How can a small helical protein cover a surface where hydrophobic side chains sit next to charges and exposed backbone? The target, a bacterial DUF1893 domain-containing protein, presents such a mixture across several helices and loops. A binder has to bury nonpolar surface while giving a partner to the polar groups it takes out of water.

Target sequence: MLKPDFDRYSLALFHEDHIVFSSAKEGLRPLVECIRACRGRFSGCELHDRAIGLAAAKLVVATGGMINRIVARRASERAMALLERHSVPIVAGEVVPILLNRDRSGPCLMERKASATEDPHQFLREIDAFFS

Starting minibinder, 94 residues: QSLREAISEALEELKHFKDFSPPQQFDKFQKFKRVLRRAEETSEDEELAEELKKLMEKIEDFMDDAGGSEEDLKKLLEELREIFKKLRDLVKEQ

This is the structural model for those sequences.
């Protein structure tokens, strides 16, 4: 896997070792935009993402092989477990129990919605609709 | 469902918003965005339409960036209550 450059991007998608999508924006929206832009055009891509929680992991699984390996600065334990179950290799600089919201009171609503949505494909459809 | 009915339903759901589970709260925010979009698309008032667009963006930003600040949530819910009451009055006058 390639070395990440998280000073340059918060998220980047690599196809055959070349960036085909990148963003400096925070949150889950960049990954949704990445999937929209790249699905049907690329497969077997390496995703670099500063933070991978359960929500992001379900979106990756829902790509059906468009994204098949991940380099993250930080990942939640539930994200690691889901990705392992679906045979998506991940290298994370740090693994934390959960990704916290801004005031550190608990997981955000996106993470809670992901937790309640068993089917990754359903989750992608719902999140895509949310940002449409 | 008419726009007036959708607005009235949104106001009722806002009264009880904190009683919904977090996944249900996600679904309600998506529903609120859809009602705001319907109102924005039918509005001939450019200032109101811009206000509705900005509020839809605030919902998206709250959900994506922070999601958990109790103060931010309270402020967002009050803005939603105020705009839906305003919209309901406008539809009633027509």
């Amino acid at each position: 896997m390639l070395k990440p450059d998280f000073d340059r991007y918060s998220l980047a998608l690599f196809h055959e070792d070349h960036i085909v999508f990148s963003s400096a924006k925070e949150g889950l929206r960049p990954l949704v935009e990445c999937i929209r832009a790249c699905r049907g055009r690329f497969s077997g891509c390496e995703l670099h993402d500063r933070a991978i929680g359960l929500a992001a992991a379900k979106l990756v699984v829902a790509t059906g092989g468009m994204i098949n390996r991940i380099v993250a600065r930080r990942a939640s334990e539930r994200a690691m477990a889901l990705l392992e179950r679906h045979s998506v290799p991940i290298v994370a600089g740090e693994v934390v129990p959960i990704l916290l919201n801004r005031d550190r009171s608990g997981p955000c609503l996106m993470e809670r919605k992901a937790s309640a949505t068993e089917d990754p494909h359903q989750f992608l459809r719902e999140i895509d609709a949310f940002f449409s | 469902q008419s726009l007036r009915e959708a607005i009235s339903e949104a106001l009722e759901e806002l009264k009880h918003f904190k009683d919904f589970s977090p996944p249900q709260q996600f679904d309600k925010f998506q529903k609120f965005k859809r009602v705001l979009r319907r109102a924005e698309e039918t509005s001939e008032d450019e200032e109101l339409a811009e206000e509705l667009k900005k509020l839809m963006e605030k919902i998206e930003d709250f959900m994506d960036d922070a999601g958990g600040s109790e103060e931010d949530l309270k402020k967002l819910l009050e803005e939603l209550r105020e705009i839906f009451k305003k919209l309901r009055d406008l539809v009633k006058e027509q």

Every structure and effect described here is computed by structure prediction, and binding has not been measured.

At the start, binder helix 2 lies against target L109, M110, K113, I127 and F130. Helix 3 meets target L28, R29 and F131, while the following loop and helix 4 offer acidic side chains to target R102. Each variant is made from the reference, the best design so far, and is compared with it. Mutations carry forward only when a variant becomes the reference.

## Variant 1: D64V

D64V, in helix 3, is predicted to weaken binding. The aspartate rests against target G27, L28 and F131 and hydrogen bonds to the backbone of L28 and R29. Valine gives up all of this and touches target M110 instead. Its side chain cannot form hydrogen bonds, so it probably leaves that backbone unsatisfied without burying enough surface to compensate.

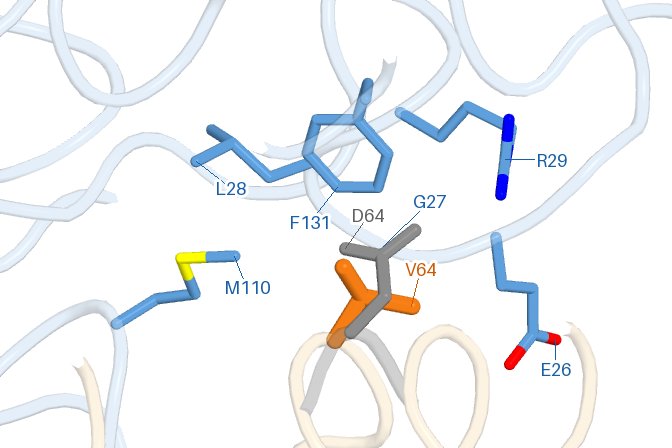
D64V, with the old side chain gray, the new one orange, and target residues including L28, R29, M110 and F131 blue. Here and below, any dashes link polar atoms that lie close in one sampled model; a bond that most other predictions lack is treated as absent in the text.

## Variant 2: G68N

With the loop mutation G68N, the modelled interaction gets much stronger. Glycine only grazes target N101 and S105, and asparagine only grazes N101 and R102, so local contacts do not explain the gain. Elsewhere, binder F29 reaches target F130, binder M63 reaches target M110, and binder D64 gains a salt bridge to target R29. Binder D27 also leaves the like-charged target E126, although binder R37 and E60 lose their contacts with target S132 and F130, respectively. Replacing a flexible glycine may reshape the loop and reseat the helices. This variant becomes the reference.

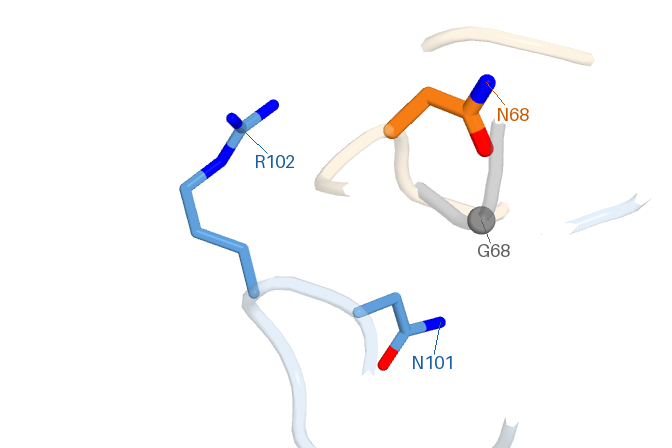
G68N beside target N101 and R102.

## Variant 3: P23V, M56K, D64Y

Together, P23V, M56K and D64Y are predicted to be neutral. Binder V23 only brushes target A116, where proline sits closely, and position 56 has no lasting target contact either way. Binder Y64 loses the salt bridge to target R29 but reaches V32, while its backbone bonds to that of L28. Aromatic packing may make up for lost polar contacts.

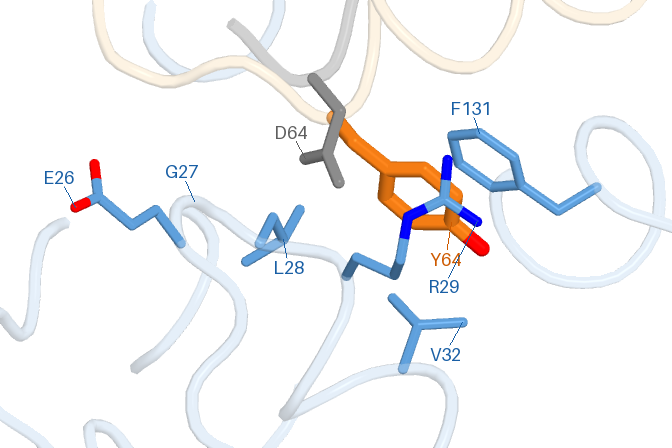
D64Y with target L28, R29, V32 and F131.

## Variant 4: F29Y

F29Y, in helix 2, is predicted to be strongly deleterious. Phenylalanine touches target L109 and F130, whereas tyrosine keeps only L109. Binder M63 also loses target M110, and binder D64 loses its salt bridge. The added hydroxyl probably fits poorly in this nonpolar space and disturbs the neighbouring helix.

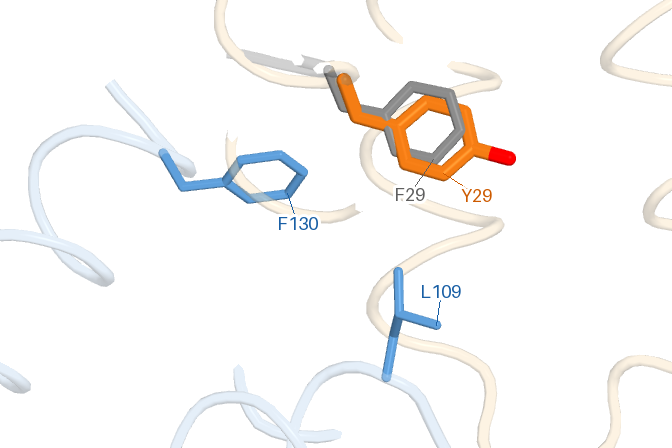
F29Y near target L109 and F130.

## Variant 5: Q30R, G67F, E70D

The combination of Q30R, G67F and E70D is expected to reduce affinity sharply. Binder R30 stays against target F130 but lacks glutamine's hydrogen bond to the A129 backbone. In the loop, binder F67 retains only part of glycine's hydrogen bonding to target R102, while position 70 remains peripheral. A loop shape that favors glycine could explain the loss, but these mutations are not separated.

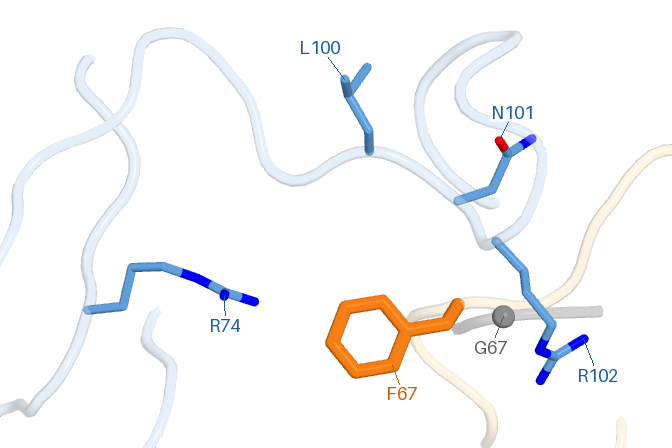
G67F with target R74, L100, N101 and R102.

## Variant 6: P22Y, K33I, D65Q

A variant carrying P22Y, K33I and D65Q is predicted to bind far more weakly. In the reference, binder P22 touches target L109 and R112, binder K33 bonds to the backbone of target F130, and binder D65 pairs with target R102. Isoleucine cannot donate lysine's hydrogen bond, and glutamine lacks aspartate's charge. The variant cannot be placed reliably on the target, however, so its contacts are unknown.

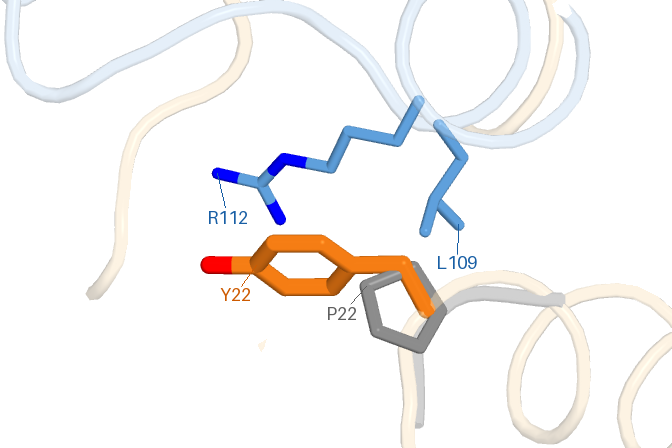
P22Y with target L109 and R112.

## Variant 7: D72K

The charge reversal D72K, in helix 4, is predicted to weaken binding. Aspartate forms a salt bridge with target R102, while lysine finds no stable partner. Binder A66 picks up a backbone hydrogen bond to that arginine, but binder D64 loses its salt bridge to target R29. The simplest inference is that R102 favors a negative neighbour here.

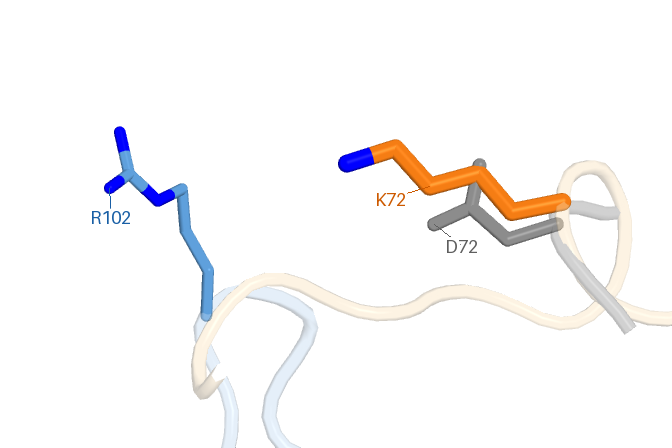
D72K and target R102.

## Variant 8: E70P

With E70P, also in helix 4, the modelled interaction gets weaker. Glutamate only skims target D103, and proline makes no sustained contact, so little changes locally. Further away, binder F29 loses target F130 and binder D64 loses its salt bridge. Proline's constrained backbone may alter how the adjoining loop and helices sit.

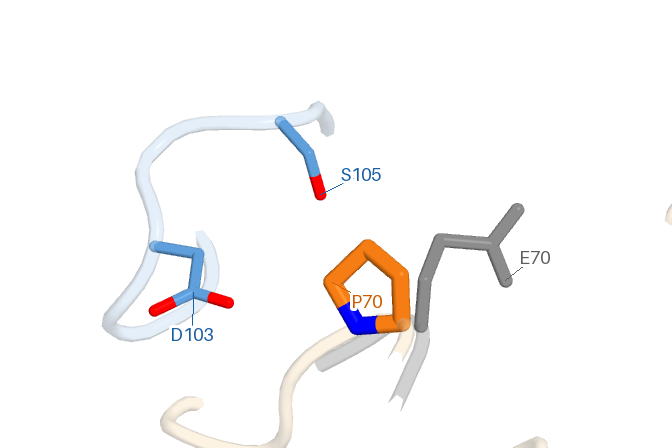
E70P with target D103 and S105.

## Variant 9: F29Y, D61E, G67S

F29Y, D61E and G67S are jointly predicted to be highly deleterious. Binder Y29 again loses target F130. Binder E61 keeps aspartate's charge but not its salt bridge to target R29, and binder S67 leans on target R102 without glycine's hydrogen bonds. Since F29Y alone carries a large predicted cost, the other mutations cannot be judged from this result.

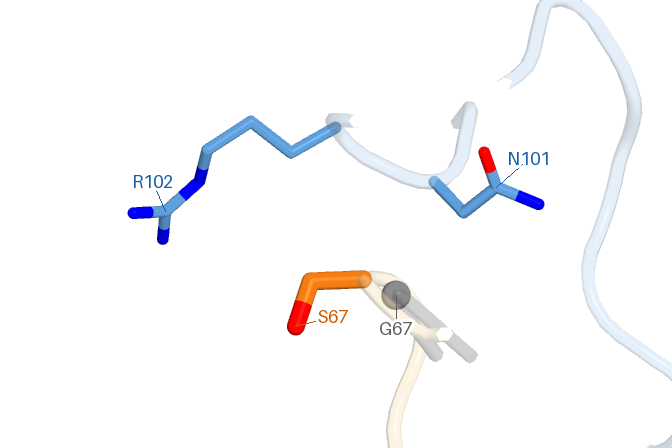
G67S next to target N101 and R102.

## Variant 10: A66M

The loop mutation A66M is expected to reduce affinity greatly. Alanine lightly touches target L100, N101 and C108. Methionine settles against target L99 and C108 and bonds through its backbone to N101, but the salt bridge between binder D72 and target R102 disappears. Accommodating the larger side chain may displace the loop, costing more than the new contacts return.

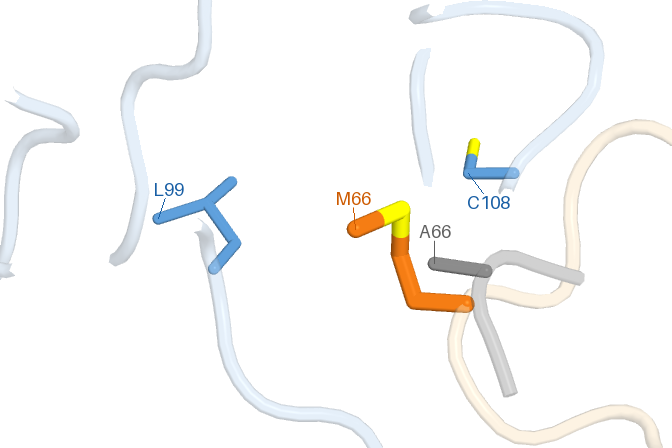
A66M beside target L99 and C108.

## Variant 11: Q30H, M63I, D64N

Predicted binding is essentially unchanged by Q30H, M63I and D64N. Binder H30 rests on target A129 and F130 without glutamine's hydrogen bond, and binder I63 preserves methionine's contacts with target L109, M110 and F130. Binder N64 loses the salt bridge but still bonds to the backbone of target L28 and R29, adding E26. These hydrogen bonds may matter more than the charge, though the other mutations could mask a cost.

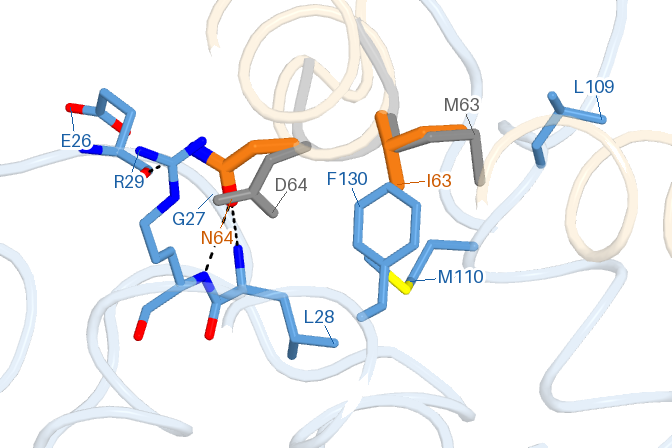
D64N and M63I with target E26, L28, R29, L109, M110 and F130.

## Variant 12: Q25E, D64A, A66S

Combining Q25E, D64A and A66S is predicted to be deleterious. Binder position 25 still touches target L109, and serine at 66 makes only glancing contacts, as alanine does. Binder A64 keeps target F131 and forms a main-chain bond to L28, but loses R29 entirely. That truncation is the most visible change and a plausible, unproven cause.

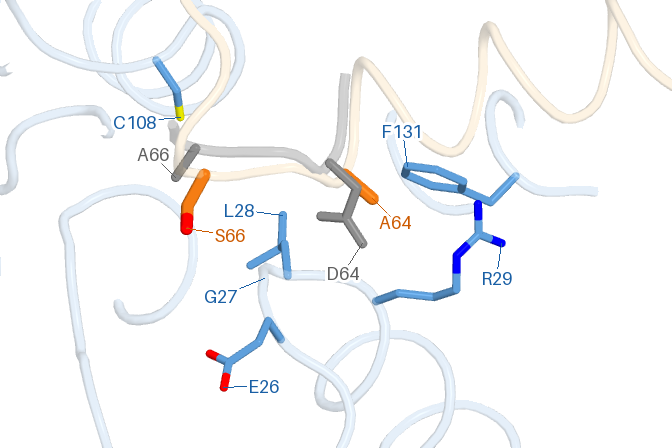
D64A and A66S among target G27, L28, R29, C108 and F131.

## Variant 13: D64Q

The D64Q variant is predicted to bind much more weakly. Glutamine keeps a hydrogen bond to the target L28 backbone and touches M110, but loses G27, R29 and F131. The salt bridge from binder D61 to target R29 also goes. Glutamine has the same amide as asparagine, so its extra methylene probably puts that group out of register with the target backbone.

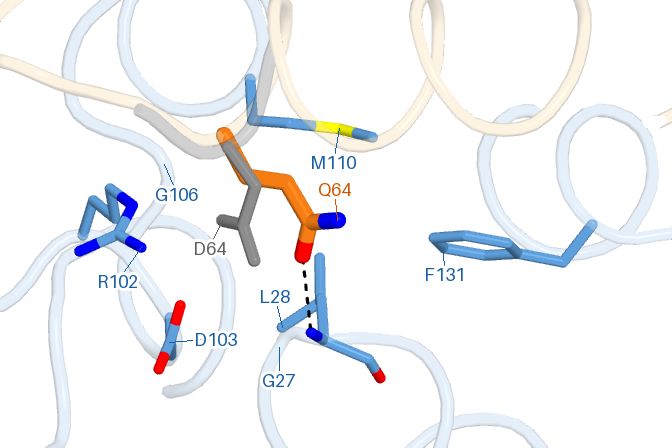
D64Q, with the old binder superimposed on the new pose, near target G27, L28, M110 and F131.

## Variant 14: F26Y, Q30N, D61E

With F26Y, Q30N and D61E, the modelled interaction gets far weaker. In the reference, binder F26 nestles among target M110, K113, E126, I127 and F130, binder Q30 bonds to target A129, and binder D61 pairs with target R29. No trustworthy arrangement emerges for the variant, so there are no new contacts to compare. A hydroxyl on the enclosed ring could be costly, as could the altered reach of either polar residue.

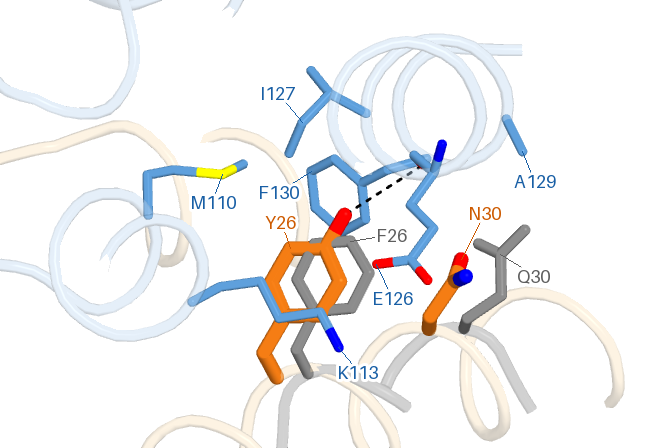
F26Y and Q30N with target M110, K113, E126, I127, A129 and F130.

## Variant 15: K31A, M63A, D64Y

K31A, M63A and D64Y together are predicted to weaken binding severely. Binder position 31 does not engage the target before or after. Binder A63 retains target F130 but loses L109 and M110, while binder Y64 spreads over target L28, R29, V32, M110 and F131 without hydrogen bonds. Because Y64 is tolerated in variant 3, suspicion falls on the lost bulk at 63, although that change is not isolated.

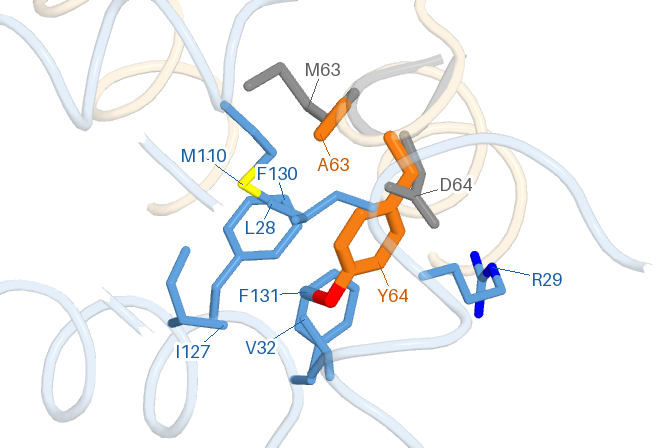
D64Y and M63A with target L28, R29, V32, M110, F130 and F131.

## Variant 16: Q30F

Q30F, in helix 2, is predicted to be neutral. Phenylalanine lies against target A129 and F130, replacing glutamine's hydrogen bond to the A129 backbone with nonpolar contact. That bond appears dispensable when a ring covers the same area. Binder F29 also loses target F130, so this loss need not signal weaker predicted binding.

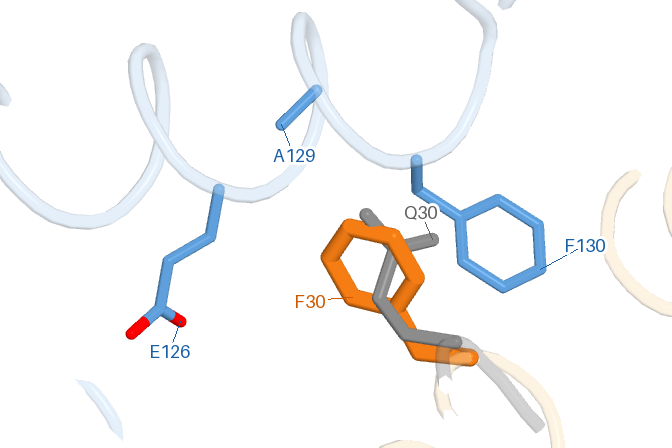
Q30F near target E126, A129 and F130.

## Variant 17: A66G

A66G is expected to reduce affinity substantially. Alanine's light contacts with target L100, N101 and C108 give way to a main-chain hydrogen bond with R102, while binder G67 loses its equivalent bond. The loop seems to shift, and adjacent glycines may make it costlier to order. Taken with A66M, this suggests that position 66 needs both small size and some backbone restraint.

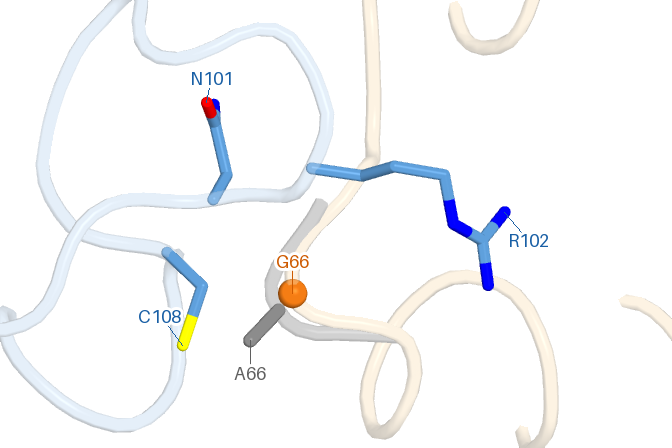
A66G with target N101, R102 and C108.

## Variant 18: F26L, D65L, A66M

The set F26L, D65L and A66M is predicted to be very deleterious. Of the target residues surrounding phenylalanine, binder L26 keeps only K113. Binder L65 trades the salt bridge with target R102 for packing and a main-chain bond, and binder M66 makes only faint contacts. The vacated aromatic site looks costly, but A66M alone already gives a large predicted loss.

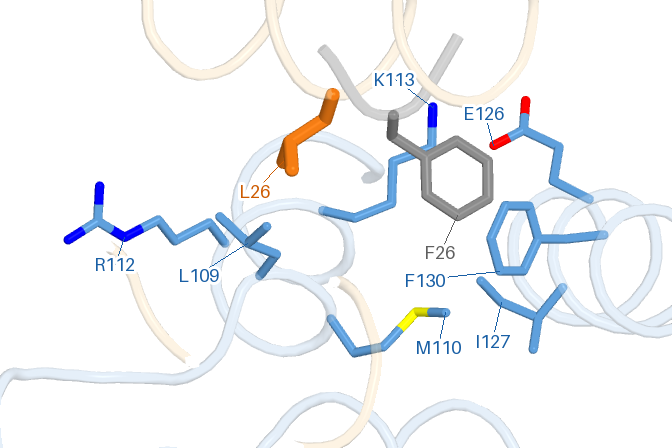
F26L with target M110, K113, E126, I127 and F130.

## Variant 19: F29L, M56K, D64Y

F29L, M56K and D64Y together are predicted to strengthen binding. Binder L29 keeps target F130 and releases L109, while binder K56 has no persistent target contact. Binder Y64 replaces aspartate's polar network with packing against target L28, R29, V32 and F131 and a main-chain bond to L28. Binder I59, F62 and M63 gain contacts with target F130, L109 and F131, respectively, although binder E60 loses its salt bridge to target R29.

Variant 3 shares M56K and D64Y, so the smaller leucine may be what lets helix 3 settle closer. That variant also carries P23V, however, so F29L cannot take sole credit. This variant becomes the reference.

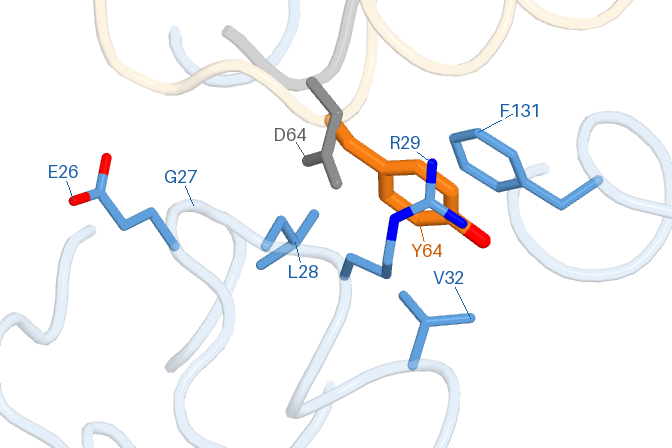
D64Y alongside target G27, L28, R29, V32 and F131.

## What the target wants

The best design overall carries F29L, M56K, D64Y and G68N, and is predicted to bind far more tightly than the start, with a confidently modelled interface.

Final sequence: QSLREAISEALEELKHFKDFSPPQQFDKLQKFKRVLRRAEETSEDEELAEELKKLKEKIEDFMYDAGNSEEDLKKLLEELREIFKKLRDLVKEQ

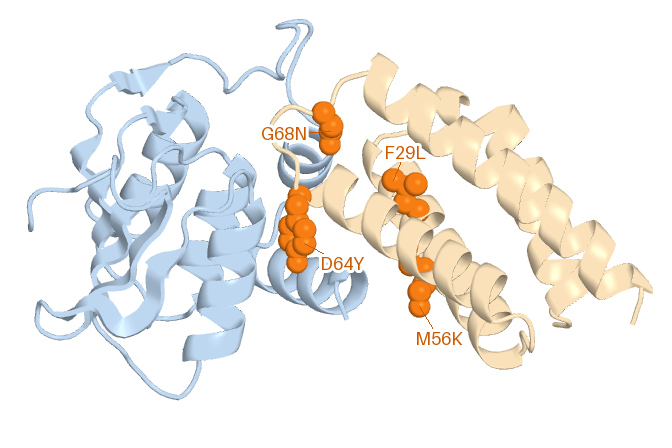
The final complex, with the target pale blue, the binder pale orange, and side chains that differ from the start as orange spheres.

The predictions favor a nonpolar core over target L109, M110, I127, F130 and F131. The binder supplies it with phenylalanine at 26, leucine or phenylalanine at 29, and methionine or isoleucine at 63, supported by I59 and F62. Binder position 64 appears to suit either a short polar side chain that bonds to the backbone of target L28 and R29, or a tyrosine that extends to target V32, as in the best design. Position 30 accepts glutamine or an aromatic ring.

Around this core, the favored design keeps binder D61 opposite target R29, binder D65 and D72 around target R102, and binder K33 and R37 on the backbone of target F130 and S132. The binder loop fares best with A66, G67 and N68. In the final model, this asparagine touches target C108 and hydrogen bonds with N101 and the L109 backbone.

The predictions argue against tyrosine at binder position 29, valine or glutamine at 64, glycine or methionine at 66, proline at 70 and lysine at 72. Shrinking 63 or 64 to alanine and replacing F26 or G67 also look unfavorable, though that evidence comes only from combined mutations.